# Side-chain substitutions in a nanobody against an AIG2-like protein

The target is a gamma-glutamylcyclotransferase AIG2-like domain-containing protein from Pseudomonadota, possibly just one domain of it.

Target sequence: MRIQYLFVYGSLKPGEKAHHYFDQIQGIWCDAYCFGNWIDDIDIGYPIISLDTNGEKIEGKLFHSNQLQNIIKEIDQYEGEEYKRVITKIHLNNGSSVKAFIYEKKR

Starting nanobody (VHH) sequence: EVQLVESGGGVVQPGGSLRLSCAASGFTFSSYAMYWYRQAAGIERELIAAIYVLGLAGYVDSVKGRFTISRDNSENTMYLQMNSLRAEDTGLYYCATNEWLDDDYVRTYWGQGTLVTVSS

Structure prediction before any mutation:
Amino acid sequence: MRIQYLFVYGSLKPGEKAHHYFDQIQGIWCDAYCFGNWIDDIDIGYPIISLDTNGEKIEGKLFHSNQLQNIIKEIDQYEGEEYKRVITKIHLNNGSSVKAFIYEKKR
Amino acid sequence: EVQLVESGGGVVQPGGSLRLSCAASGFTFSSYAMYWYRQAAGIERELIAAIYVLGLAGYVDSVKGRFTISRDNSENTMYLQMNSLRAEDTGLYYCATNEWLDDDYVRTYWGQGTLVTVSS
């Protein structure tokens, strides 16, 4: 079974610089959030978080598509060595949650 | 056992309407997000609409404004109201739900599908 959700909180969001990766496939976007800490690393130059259930609310967008696997490798390459893709619980604003991929700071 | 049964498909003219139903059993319907997918001939099944626990709905761009997903938890039934139908909406329509088996695995349950044909 493949995870079909991706949570994004930076340049992949609708209207942001890297959103074009999603042009190839159809999916559903909604507002969502997780918990974590923003990493203040001047050398990275992009927004990046570390997941932490006791951290701050990180608002972003949740993408759902059964075609996510068609683009996920390209997104992995775009995020590069500073990020790792993990699975975490993502909260929807109506109280629901789903398990989704997210890119967080690689140790 | 989880069972999902779609109904309401048929043949309509462009611009027409259909209402699909998905009858669910074998699980606590109100606790699960529900989804509509469609499959045109020769392509993979695609997600078109979702309705989450507590009723939040989402749609792909190609159906926004024309399709409305809804659920009735007292009847264990999800619906898809399809208006302003187009030829490209032709396909087999499936309802689905996901069960989390553990932290890393999701099982998708599918109905058998109901056929929608939009032709002039």

Nothing here is measured: all structures and outcomes are computed predictions. Numbering runs sequentially along each chain, not by an antibody scheme, and residues belong to the binder unless assigned to the target.

The site spans several target strands and neighboring loops. In the starting model, the binder's framework meets target Q4, Q26 to I28, H64, N66 and Q67. Among the binder's loops, CDR1 reaches target Y5 and H64, CDR2 rests on target L92 and N94, and CDR3 meets target K99. Each variant is made from and compared with the parent sequence, the best design at that point.

## V53Y

V53, in CDR2, only grazes target S96. With tyrosine in its place, predicted affinity for the target is maintained.

Y53 lies against target S96 and hydrogen bonds to the backbone of target S97. These added contacts bring no clear benefit, and the parent keeps valine.

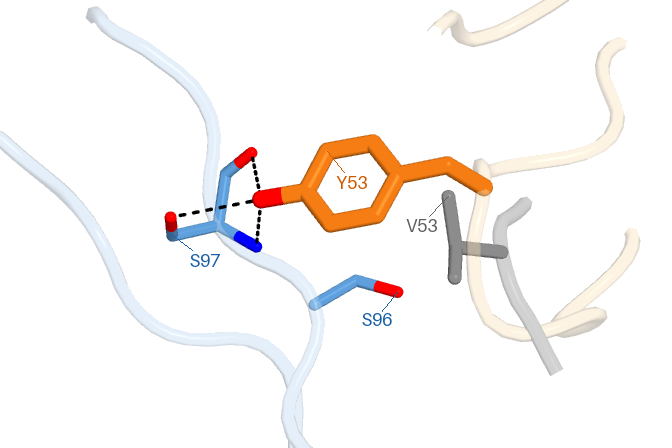
V53Y beside target S96 and S97, with the old side chain gray, the new one orange and target residues blue. Only one of the repeated predictions is pictured each time, with dashes for its possible hydrogen bonds; only those that persist from model to model count as bonds in the text.

## L54T

L54, also in CDR2, rests against target N94. L54T is predicted to render the binder less potent at binding the target.

The model cannot place this variant reliably, so its contacts are unknown. Threonine is polar and branches at the beta carbon, next to the backbone, and either feature might disturb the loop. Leucine stays.

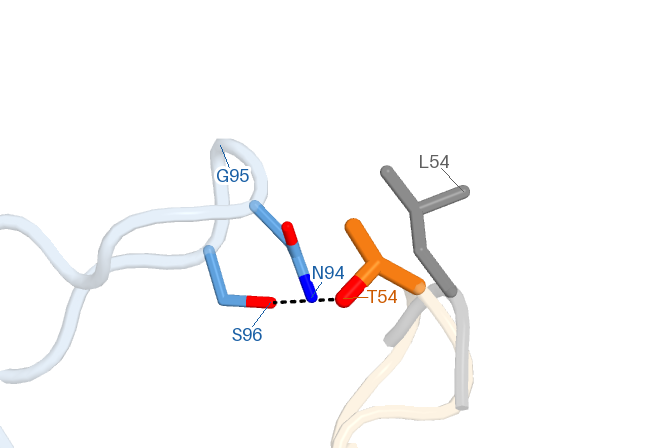
L54T with target N94, G95 and S96.

## D103N

D103, in CDR3, forms a salt bridge with target K99. The D103N variant shows essentially unchanged binding in the prediction.

N103 makes no stable target contact. Elsewhere, L54 gains contact with target G95, while S62 loses its hydrogen bond to target Q26. The salt bridge seems to contribute little here, perhaps because water competes for both charges. The substitution is not carried forward.

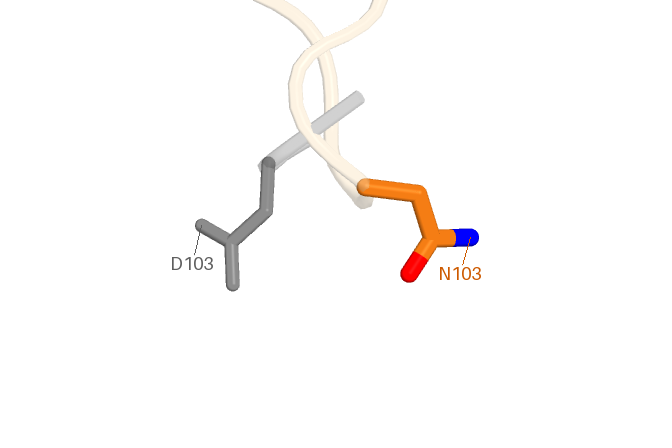
D103N, with the old binder laid onto the new pose.

## D104E

D104, in CDR3, just brushes target I87. On changing it to glutamate, predicted affinity improves.

E104 packs against target I87, forms a salt bridge with target R2 and shares a backbone-to-backbone hydrogen bond with target I3. L54 also gains contact with target G95 and a backbone hydrogen bond to target S96. The extra methylene probably helps the loop settle onto this patch, though the gain need not come from the charge pair. D104E enters the parent sequence.

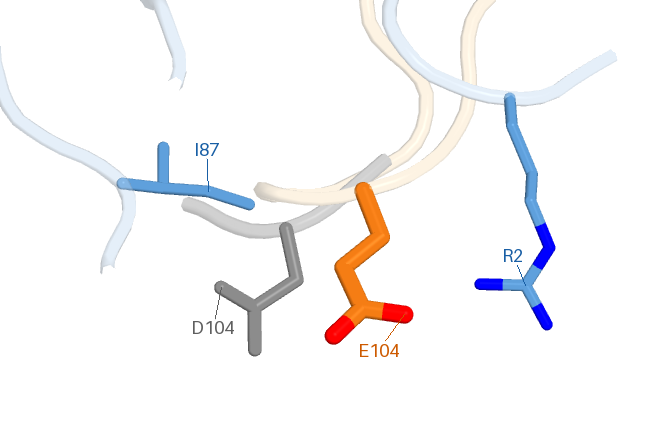
D104E with target R2 and I87.

## G58A

G58, in CDR2, makes only glancing contact with target I28. G58A is expected to make the nanobody a weaker binder.

A58 lightly touches target I28 and C30, which does not explain the loss. The backbone may need glycine's flexibility here, and G58 is retained.

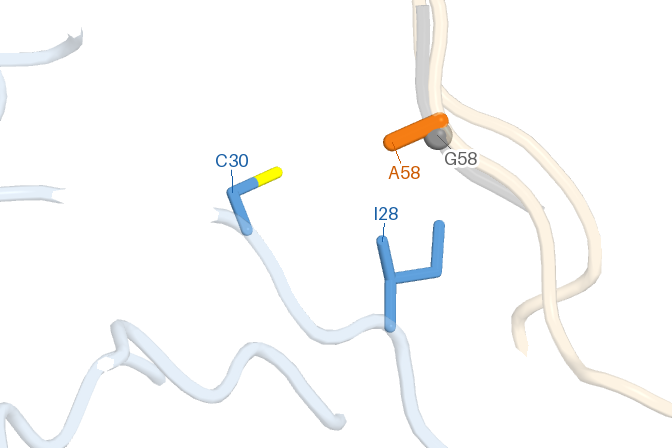
G58A with target I28 and C30.

## L54N

In the parent sequence, L54 lies against target N94 and G95 and makes a backbone hydrogen bond to target S96. The L54N variant shows poorer predicted binding.

N54 keeps only the contact with target N94. Asparagine is close to leucine in size, so its polar amide, which is costly to remove from water, is a plausible cause. The variant is set aside.

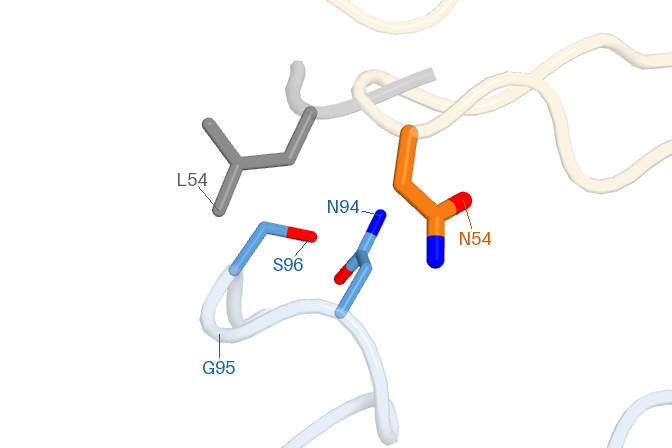
L54N with target N94, G95 and S96.

## D103F and Y105E

In CDR3, D103 pairs with target K99 and Y105 leans on target R2. With D103F and Y105E together, predicted affinity falls sharply.

No dependable bound arrangement emerges. Since asparagine is tolerated at 103, losing that charge is unlikely to be the whole explanation. Added bulk there or the missing ring at 105 could be responsible, and neither substitution is kept.

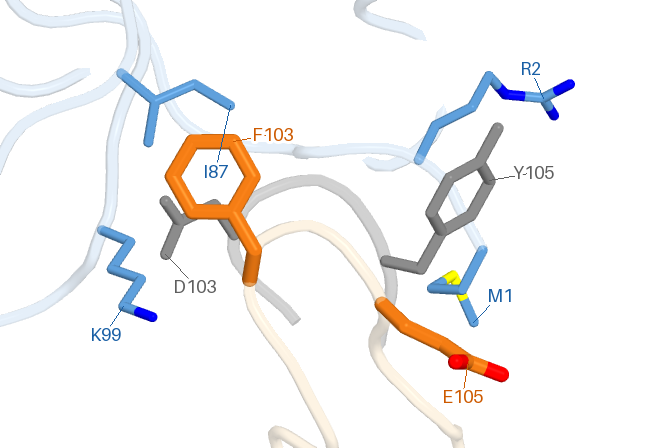
D103F and Y105E with target M1, R2, I87 and K99.

## L56N and E104I

L56, in CDR2, sits against target L92 and N94, while E104 engages target R2, I3 and I87. L56N and E104I together render the binder far less potent at binding in the model.

The binder's position on the target becomes uncertain. A hydrophobic leucine and a charged glutamate disappear at once, and this variant alone cannot separate their effects. The parent sequence stands.

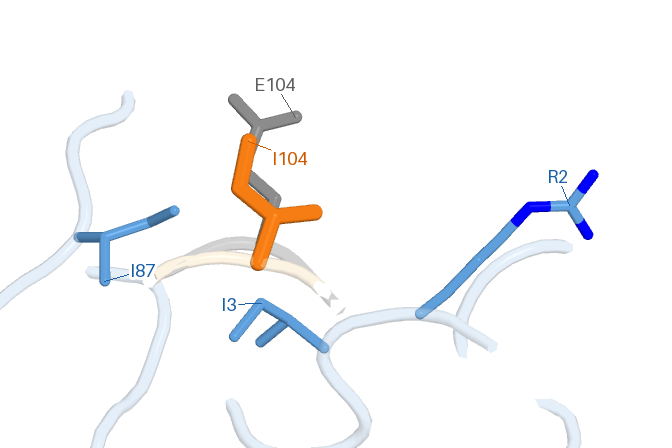
E104I with target R2, I3 and I87.

## Y59I and Y105D

Y59, in CDR2, skims target G27 and I28, and Y105 rests on target R2. The variant with Y59I and Y105D shows poorer computed binding.

I59 still skims target I28, and D105 hydrogen bonds to the backbone of target M1. The backbone hydrogen bonds from L54 to target S96 and from E104 to target I3 are lost, suggesting that both loops shift. Either substitution could contribute, and both are dropped.

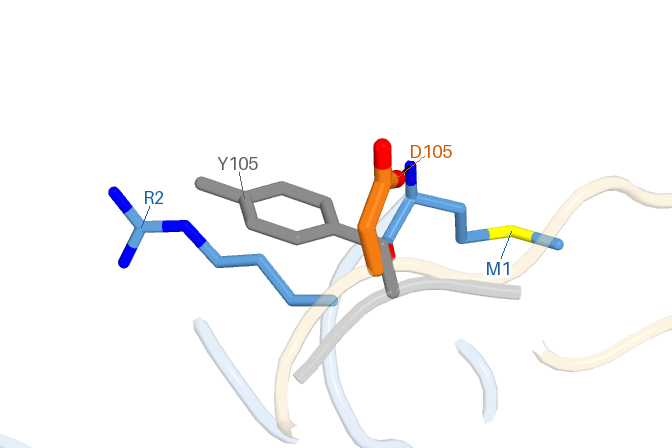
Y105D with target M1 and R2.

## L54A

L54A trims the leucine that meets target N94, G95 and S96 to a methyl group. Predicted affinity is maintained.

A54 contacts only target N94, while framework Y37 regains a hydrogen bond to target Q4. Asparagine gives up the same local contacts and fares worse, so those contacts do not explain the difference. Position 54 appears to tolerate a small nonpolar side chain better than a polar one. The parent keeps leucine.

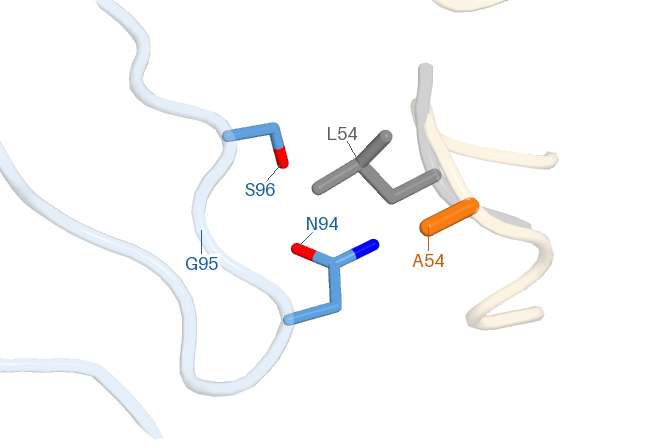
L54A with target N94, G95 and S96.

## E104I

E104 has a salt bridge to target R2, a backbone bond to target I3 and contact with target I87. Alone, E104I leaves the binder neither more nor less potent in predicted binding.

I104 only brushes target I87 and F101. W100 loses contact with target I3, and V106 loses its backbone bond to target M1. In possible compensation, E44 pairs with target R2, and N98 and W100 engage target Y5.

Glutamate stays. Because this variant shares its parent with the L56N and E104I pair, that large loss points to L56N, alone or through the combination.

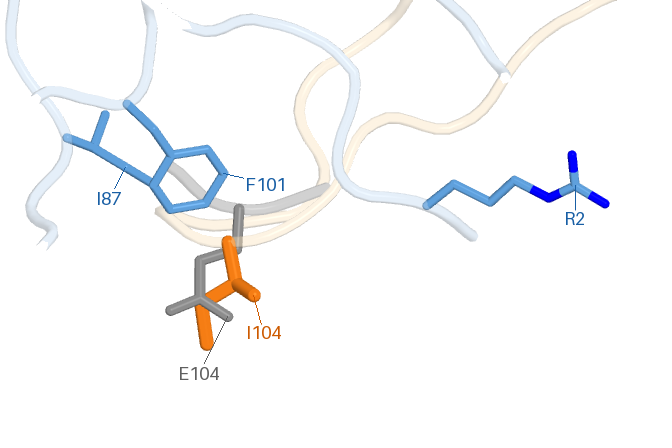
E104I with target R2, I87 and F101.

## G55D and W100Y

G55, in CDR2, grazes target N94, and W100, in CDR3, lies against target I3 and K99. The variant with G55D and W100Y shows much better predicted binding.

Both new residues keep the same partners, and the contacts change elsewhere. Y52 gains packing and a hydrogen bond with target H64, V53 gains a backbone hydrogen bond to target N94, and L54 loses its own to target S96. CDR2 may be seated better, but neither substitution can be credited separately. Both enter the parent sequence.

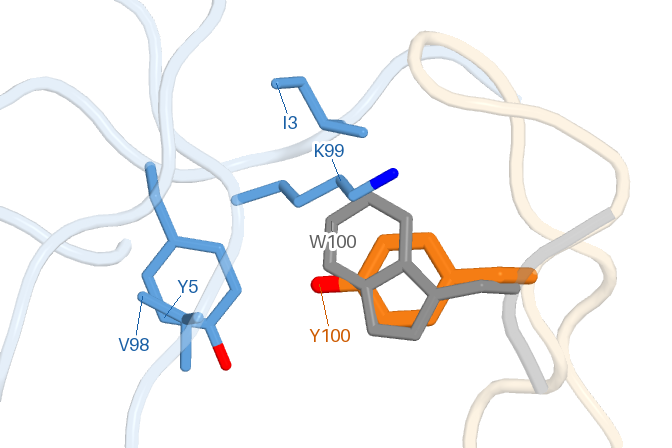
W100Y with target I3, Y5, V98 and K99.

## Y105D

Y105 now covers target M1 and R2. With Y105D as the only substitution, predicted affinity worsens greatly.

D105 scarcely reaches target M1. Y52 also loses its packing against target H64, and V53 lets go of target S96. An acid might look like a natural partner for the target's arginine, but the broad tyrosine ring seems more useful, perhaps steadying the whole binder. Tyrosine is retained.

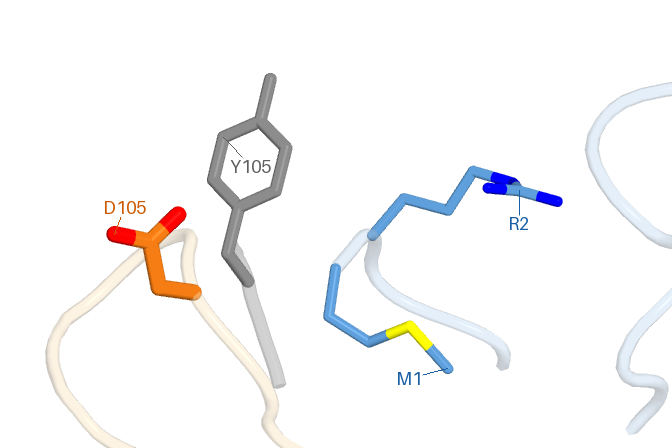
Y105D with target M1 and R2.

## Y35H

Y35, in CDR1, hydrogen bonds to target Y5 and sits against target H64. Y35H is predicted to render the binder more potent at binding the target.

H35 keeps the contact with target H64 and gives up the hydrogen bond, so the contacts do not account for the gain. A smaller ring may simply fit more comfortably. Y35H joins the parent sequence.

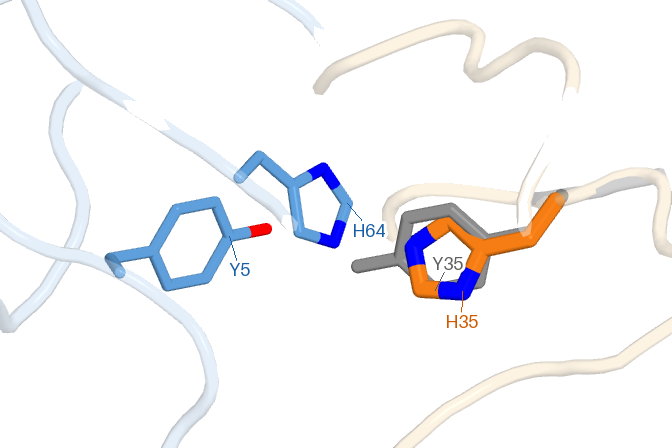
Y35H with target Y5 and H64.

## Y52N and Y59I

Y52, in CDR2, nestles among target Y5, C30, H64 and L92 and hydrogen bonds to that histidine, whereas Y59 only skims target G27 and I28. The variant with Y52N and Y59I shows far poorer predicted binding.

The model finds no reliable placement for it. Losing the well-packed ring at 52 is the likelier cause, but Y59I also appears in another unfavorable pair and cannot be cleared. Both tyrosines stay.

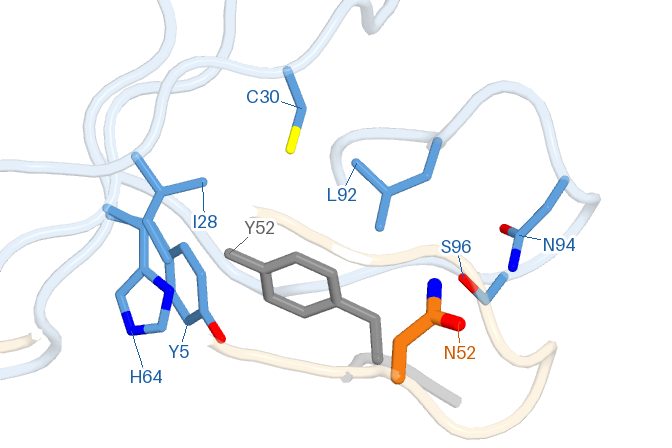
Y52N, laid onto the earlier design's pose, with target residues including Y5, C30, H64 and L92.

## D103W

D103 both lies against target K99 and forms a salt bridge with it. With tryptophan here, computed affinity worsens.

W103 leaves that lysine and only grazes target I3 and I87. Given the tolerance for asparagine in an earlier parent and the poor showing of the pair containing phenylalanine, bulk may matter more than charge. Aspartate is kept.

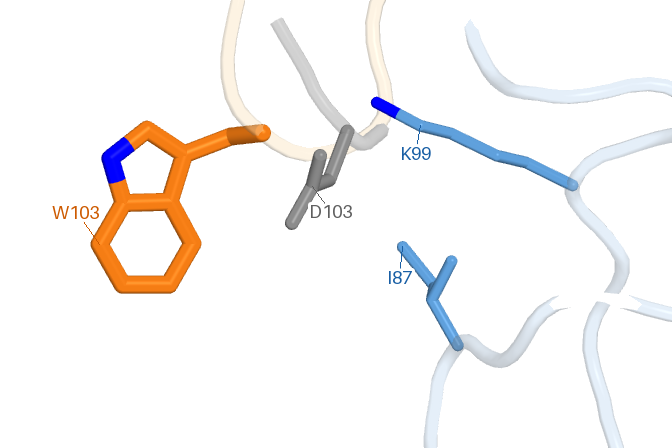
D103W with target I87 and K99.

## V53I and L54V

V53 rests on target S96 and makes backbone hydrogen bonds to target N94 and S96. L54 lies along target N94 to S96, with its own backbone bond to that asparagine. Together, V53I and L54V are predicted to make binding much weaker.

I53 retains only its bond to target N94, and V54 only its packing there. Valine is beta-branched like threonine, which suggests that position 54 disfavors this shape, although V53I may share the responsibility. Neither is carried forward.

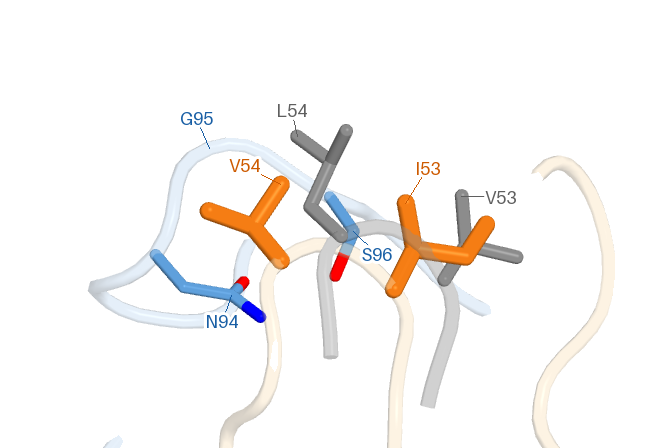
V53I and L54V with target N94, G95 and S96.

## The resulting design

The best design overall carries Y35H, G55D, W100Y and D104E. It is predicted to bind far better than the starting nanobody, and its interface is modelled with confidence.

Final sequence: EVQLVESGGGVVQPGGSLRLSCAASGFTFSSYAMHWYRQAAGIERELIAAIYVLDLAGYVDSVKGRFTISRDNSENTMYLQMNSLRAEDTGLYYCATNEYLDDEYVRTYWGQGTLVTVSS

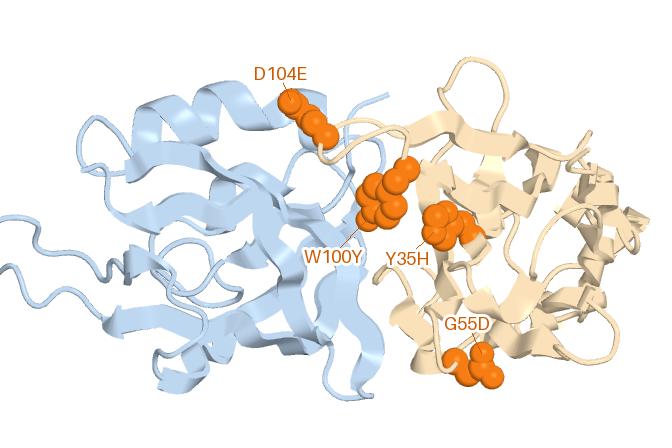
The whole final complex, with the target pale blue, the binder pale orange and side chains that differ from the start as orange spheres.

## What this target wants from a binder

The predictions favor rings around target H64: histidine over tyrosine at binder position 35, and probably tyrosine at 52. Along target L92 to S96, they favor a CDR2 that combines backbone hydrogen bonds with nonpolar side chains, including leucine or alanine at 54 and apparently leucine at 56. Glycine is preferred to alanine at 58, and D55 and Y100 are favored as a pair.

In CDR3, the predictions favor a compact residue at 103 near target K99 and tyrosine at 105 against target M1 and R2. At 104, glutamate is preferred to aspartate, although isoleucine does about as well as glutamate. V106 and framework residues Y37, E44 to L47, V60 and S62 complete the modelled interface, but their preferences are untested.

The predictions argue against polar and probably beta-branched residues at 54, asparagine at 56, large aromatics at 103 and acids at 105. Overall, they appear to reward side-chain fit more consistently than any single salt bridge.